Side-chain replacements in a minibinder against segregation and condensation protein B

The target was segregation and condensation protein B from Gammaproteobacteria.

Target sequence: MNEDEKVRIQAIVEAALLASGKPLSIEQLRDLFLESERPTRHAMEQAVVQLETDCEGRGFELKQVASGYRLQVRAEFAPWVGRLFEEKPQRYSRALLETLALIAYRQPITRGEIEEIRGVTVSSNIIRTLLEREWVRVVGHRDVPGRPAMYATTKQFLDYFNLTGLDELPALSEVRDLEEIGREIEKNMQGETELEIPSKESEVVDEHNSGEPPSEQTIH

Starting binder: MSQNEKDKIILKEARKYLKKYYKGYKDGDGDDDDDEYDEEEFKKLIKIYVQFPILMSKILKKQ

Here is the predicted structure of the unmutated complex.
Amino acid sequence: MNEDEKVRIQAIVEAALLASGKPLSIEQLRDLFLESERPTRHAMEQAVVQLETDCEGRGFELKQVASGYRLQVRAEFAPWVGRLFEEKPQRYSRALLETLALIAYRQPITRGEIEEIRGVTVSSNIIRTLLEREWVRVVGHRDVPGRPAMYATTKQFLDYFNLTGLDELPALSEVRDLEEIGREIEKNMQGETELEIPSKESEVVDEHNSGEPPSEQTIH
Amino acid sequence: MSQNEKDKIILKEARKYLKKYYKGYKDGDGDDDDDEYDEEEFKKLIKIYVQFPILMSKILKKQ
Repeated sequence: MNEDEKVRIQAIVEAALLASGKPLSIEQLRDLFLESERPTRHAMEQAVVQLETDCEGRGFELKQVASGYRLQVRAEFAPWVGRLFEEKPQRYSRALLETLALIAYRQPITRGEIEEIRGVTVSSNIIRTLLEREWVRVVGHRDVPGRPAMYATTKQFLDYFNLTGLDELPALSEVRDLEEIGREIEKNMQGETELEIPSKESEVVDEHNSGEPPSEQTIH
Repeated sequence: MSQNEKDKIILKEARKYLKKYYKGYKDGDGDDDDDEYDEEEFKKLIKIYVQFPILMSKILKKQ
């Protein structure tokens, strides 16, 4: 494939993603071309990678999500761009955050199990919000007294949060010292009773520079 | 130790990590509506909370 064909394919992909308003998969992008001119899967993937590279420094980025690829405004510009839409900013509580995360991590899971792990009651408003947003759905009922609903995340959840799947490792690249944090968690799991978690949440000490938290925690 | 007990510990460590290293994390206790995050903050925090247990499981290597 010559350079002019690669440039043309990339331009068509860019235009399609700009016009679509929803993510497109590699196969959906290939289907835009007549059979006689359809790029191979590999050629299409190369076009997507080059488009992503060409978006560096722009106000938007190419993002892969569960349903495919889309162009989206870079998060740093959301404060300005969001004003175009006149809707009030959405606000989200920590309770909603933790509940949704537990469903994503432990699915399928019941409300009672969420309450046990969080240590607080889960309001019906939280569950209703998650269902109305279509971030979660009921996937069955646990075979225990009461037959409570089991919840799981949806593909819309993955798309909304810019994820391709639950098992990817992208966002925590911003989290330092993951190995040290893991060692502290392992220590707490091995040597504790429920009343003896020495690394309490209130042990958030001075937000010091680098290094100290892992060292402190592992030495004990 | 049951899986729910492990998840309590993991959640507690995630909160502790966020309080220490994530400036936008709000330390509201008790009320469902006491802390409000904007959409950008919420998306970042969800990724951390969802992927933290997965990454810890991979890193910890069961003893």

All structures and binding effects described here were inferred by computation, not observed.

In the first trial, the Y21E, F42Y, L60R variant showed far poorer predicted binding than the starting design, which remained the baseline. Binder F42, on helix 2, had nestled among target Y92, L96, L97, L100, W135 and F161. Tyrosine hydrogen-bonded to the L97 backbone but lost L96 and L100, and the pose shifted. Arginine at binder 60 gave up target I185 and E186, while position 21 made no lasting contact either way. Polar groups may have suited these greasy surfaces poorly.

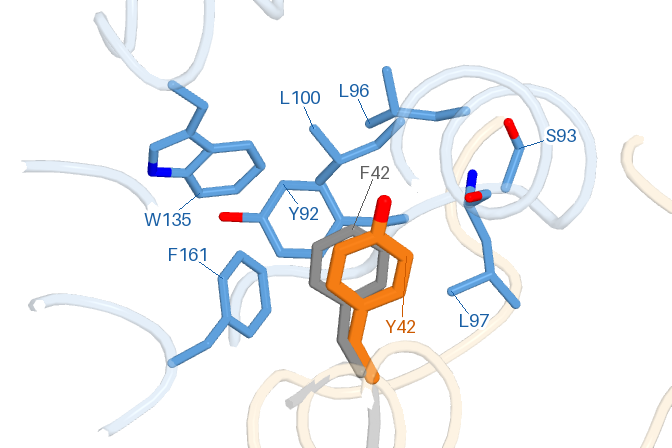
F42Y, with the old side chain gray, the new one orange, and target residues including Y92, L97 and W135 blue. Each close-up shows one of several predicted models, with close polar atoms joined by dashes; the text follows the consensus of the predictions, so the two can differ.

Under N4D, K8E and F42Q, predicted affinity went down sharply, and no reliable complex emerged. Binder N4 and K8, on helix 1, had rested against target E116 and I117. The replacements plausibly set acids beside an acid while also taking the ring out of the hydrophobic pocket.

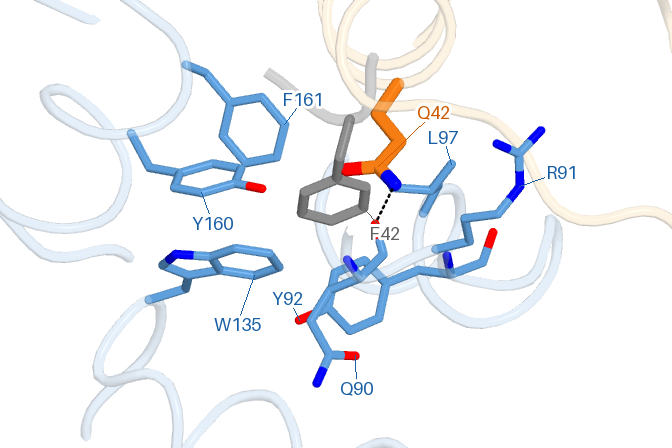
F42Q with target Y92, L97, W135 and F161.

With G28M, L55Q and M56Q, predicted affinity fell. On helix 2, binder L55 had touched target L169, and M56 had met L178, I181 and I185. Neither glutamine held these contacts, probably being too polar. The binder loop also lost its backbone hydrogen bond from position 28 to target R94.

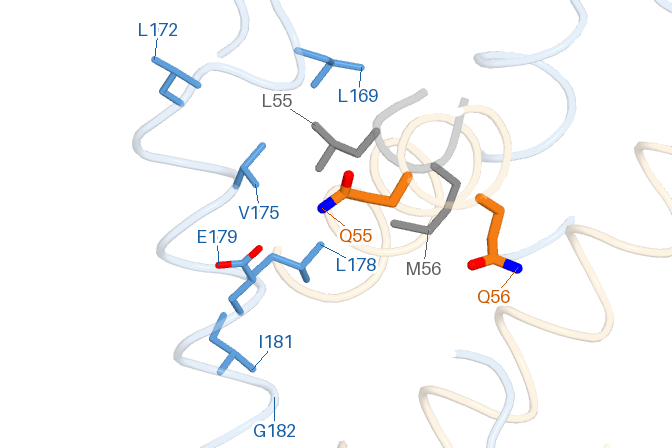
M56Q and L55Q with target L169, L178 and I181.

The computed verdict on E13D, Y37Q and I46S was strongly detrimental, and the binder could not be placed with confidence. Binder E13 had hydrogen-bonded to target N188, Y37 had lain along Y92, S93 and R94, and I46 had sat among L97, L100, A101, F157 and F161. A small polar serine would fill that last site badly, though its share of the loss was not isolated.

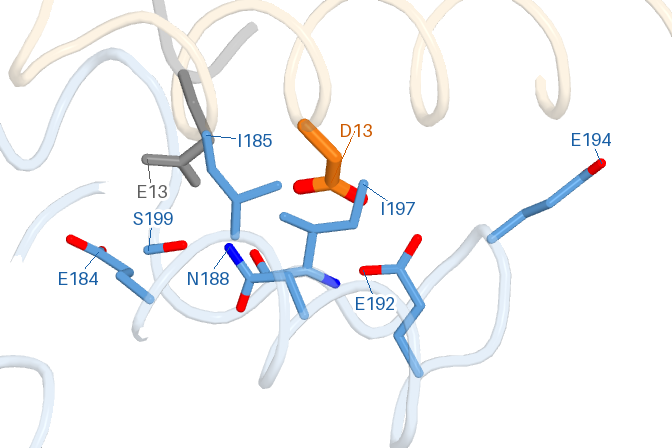
E13D overlaid on the baseline pose, with target E184, I185 and N188.

Swapping in E13A, D29E and P53A gave a stronger predicted binder, which became the baseline. Alanine at 13 kept target I185 and gave up the N188 hydrogen bond, but removed a negative charge near E184. Alanine at 53 still touched target Y105 and may have suited helix 2 better than proline. Loop position 29 only grazed target R94, as before. Elsewhere, binder K16 gained a salt bridge to target E194.

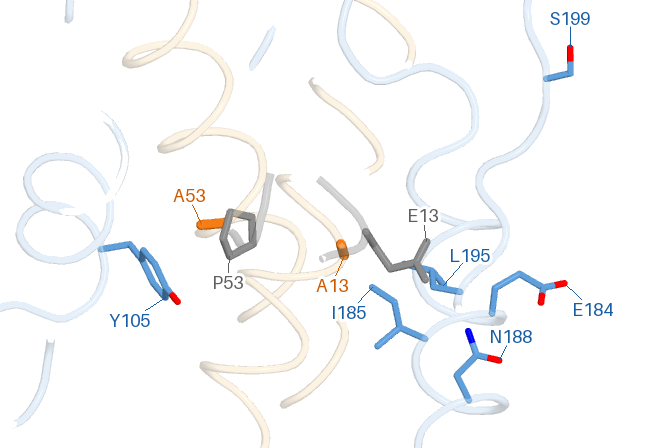
E13A and P53A with target Y105, E184 and I185.

The K16E, E29S, I46L variant showed essentially unchanged predicted binding and was not kept. Leucine at 46 preserved the hydrophobic contacts and added target A101. Glutamate at 16 lost target E194, L195 and I197, and serine at 29 touched nothing consistently. Binder D35 gained a salt bridge to target R94, so gains and losses may have cancelled.

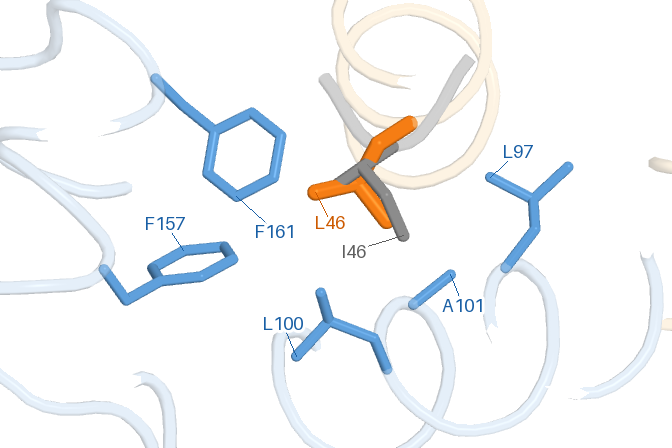
I46L with target L97, L100, A101, F157 and F161.

Under R15A, E36A and E40D, predicted affinity went down. Binder R15 had lain near the like-charged target R118, but had also formed a salt bridge with E98, which alanine could not make. Loop position 36 traded a backbone hydrogen bond with target Y92 for contact with R91, and the shorter D40 no longer reached target A78. Any of these losses could have mattered.

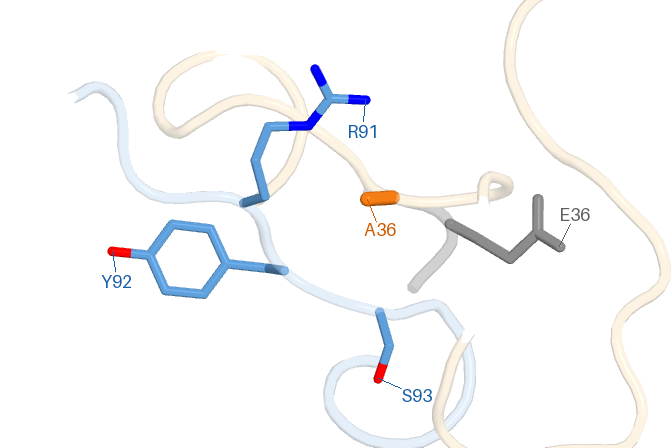
E36A with target R91, Y92 and S93.

With G28A, L45I and I46V, predicted affinity held roughly steady, and the baseline stood. Binder I45 kept target L97, and A28 made a backbone hydrogen bond to R94. The smaller V46 retained target L97 and F161 but lost L100 and F157, and the pose shifted. Together with the leucine result, this suggested that position 46 tolerated some variety among aliphatic side chains.

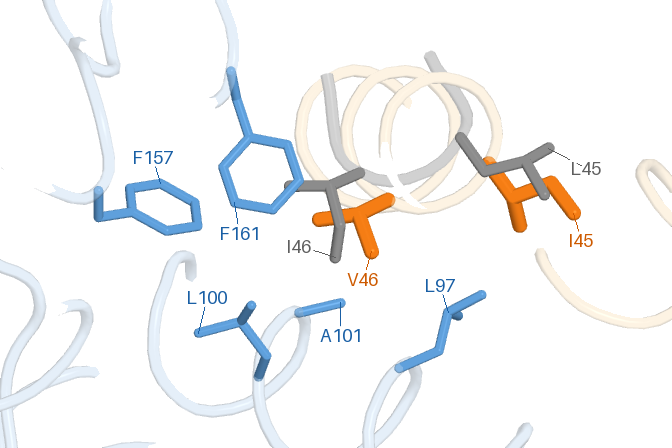
I46V and L45I with target L97, L100, F157 and F161.

The computed verdict on D32N, F42Q and Q63N was strongly detrimental, leaving no trustworthy pose. Binder D32 had formed a salt bridge with target R118, which needs a charge that asparagine lacks, and Q63 had hydrogen-bonded to target E186. F42Q had now accompanied a collapse with different companion replacements, pointing toward loss of the ring as a cause.

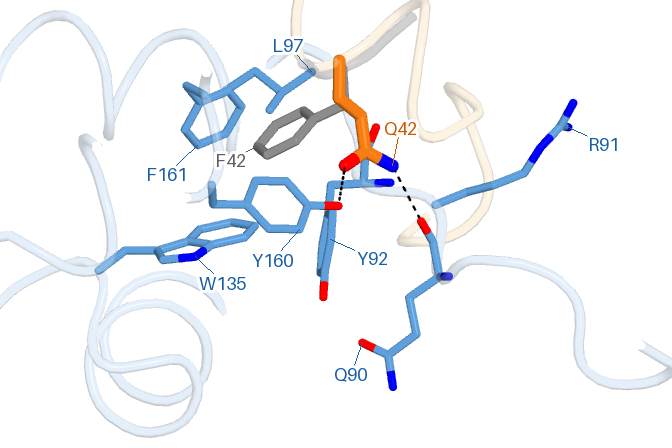
F42Q with target Y92, L97, Y160 and F161.

Swapping in K8P, E39Q and F42H left a far weaker predicted binder, again without a dependable complex. Binder K8 had touched target I117, and proline there could have disrupted helix 1. E39 had met target Y92 and hydrogen-bonded to Y160. Histidine kept a ring at 42, but a smaller and more polar one.

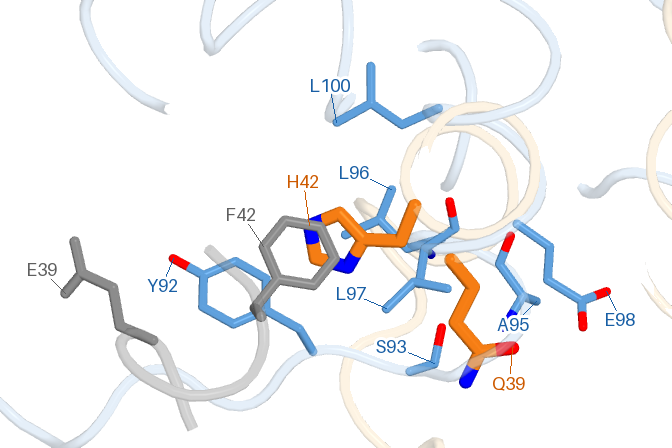
F42H and E39Q overlaid on the baseline pose, with target Y92, L96, L97 and L100.

The G28F, F42W, K43M variant showed far poorer predicted binding. Yet binder W42 kept all of phenylalanine's partners and added a hydrogen bond to the backbone of target S93, while M43 still met target Y160 and F161. F28 found no lasting partner. Elsewhere, binder K16 and Y25 lost their bonds to target E194 and E98, and binder K26 came near the like-charged R91. The local contacts did not explain so large a drop.

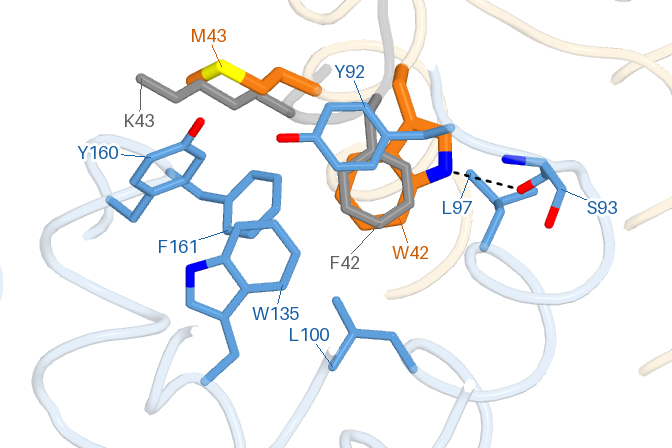
F42W and K43M with target Y92, S93, W135, Y160 and F161.

Under G28W, F42W and I59L, predicted affinity went down. Binder W42 again kept the pocket contacts, L59 still touched target G182, and W28 made a backbone hydrogen bond to R94. Once more, binder Y25 lost target E98 and K26 approached R91. Extra bulk at 28, at 42 or at both may have disturbed the binder loop.

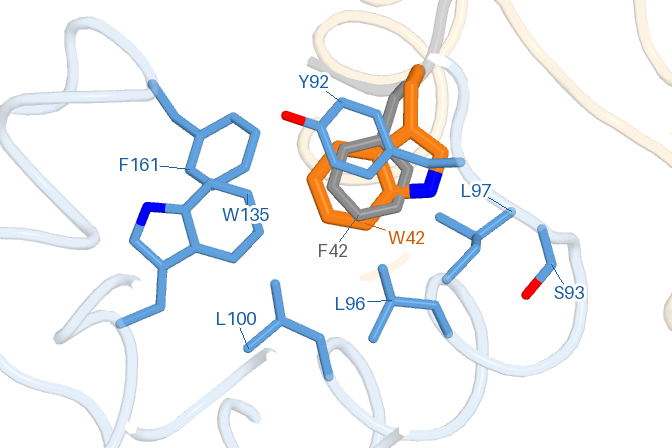
F42W with target Y92, L96, L97, L100, W135 and F161.

With D31E, E36Q and Q51R, predicted affinity stayed about level, and the baseline was retained. Binder R51 kept target P170 and added a salt bridge to E168, perhaps too exposed to water to be worth much. Q36 preserved the backbone hydrogen bond with target Y92, which needs no side-chain charge, and position 31 lost only a glancing contact with R94.

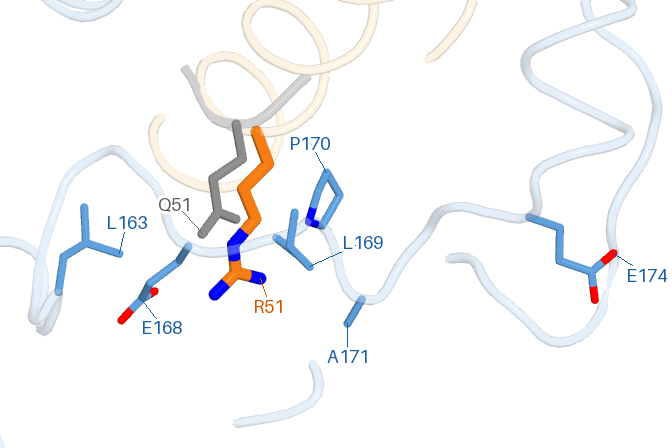
Q51R with target E168 and P170.

The computed verdict on K23Q, E39W and F42I was strongly detrimental, with no credible placement on the target. Binder K23 had made no regular contact, so suspicion fell on helix 2. Tryptophan at 39 replaced the carboxylate that had bonded to target Y160, and isoleucine at 42, although hydrophobic, lacked phenylalanine's reach and flat face.

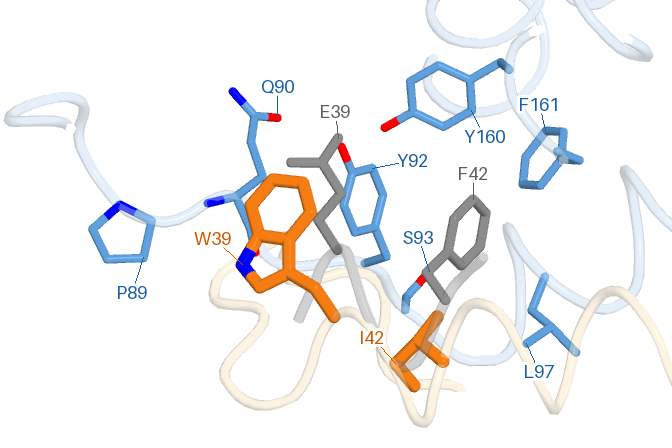
F42I and E39W overlaid on the baseline pose, with target Y92, L97, Y160 and F161.

Swapping in N4L, Y21N and I54L gave a stronger predicted binder, and all were carried forward. Binder L4 gave up a hydrogen bond to target E116 but lay against both E116 and I117. L54 kept target L166 and added Y105. Better nonpolar packing may have outweighed N21 losing target K200 and binder K16 losing its salt bridge to E194, though no replacement was tested alone.

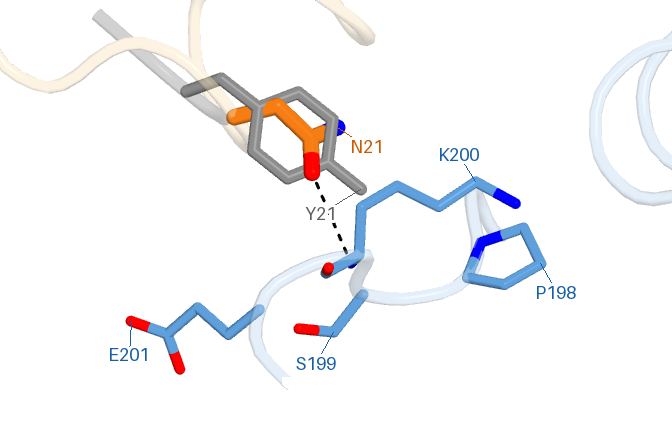
Y21N with target P198, S199, K200 and E201.

The best design combined N4L, E13A, Y21N, D29E, P53A and I54L. It was predicted to bind far better than the starting design, through a confidently modelled interface.

Final binder: MSQLEKDKIILKAARKYLKKNYKGYKDGEGDDDDDEYDEEEFKKLIKIYVQFALLMSKILKKQ

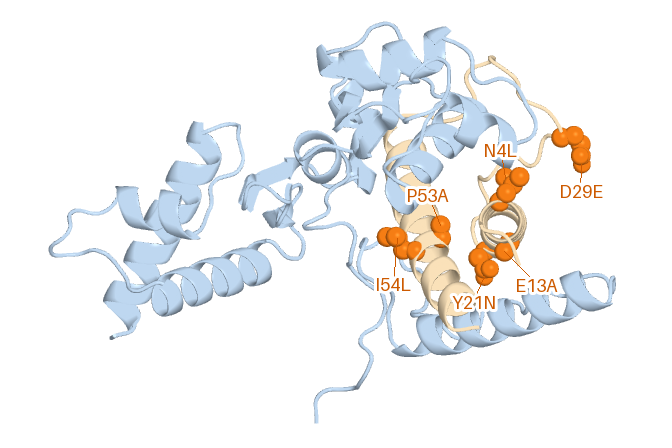
The final complex, with the target pale blue, the binder pale orange, and side chains that differ from the start as orange spheres.

Against this target, the predictions favored a hydrophobic face on binder helix 2, centered on phenylalanine at 42 in the pocket of target Y92, L96, L97, L100, W135 and F161. Every variant that replaced it fared worse, although always with other changes alongside. Binder 45 and 46 suited aliphatic side chains near target L97, as did alanine at 53 and leucine at 54 against Y105. On helix 1, the predictions favored leucine at 4 beside target I117 and alanine at 13 beside I185.

Around this core, the best design kept salt bridges from binder D7 to target R106 and from R15 to E98, a hydrogen bond from E39 to Y160, and backbone pairing of loop positions 36 and 37 with Y92. The predictions leaned against polar replacements at binder 42, 46, 55 and 56, bulky residues at 28, proline at 8, and acids facing target E116 or E184. An added salt bridge at the edge of the interface brought no clear predicted gain.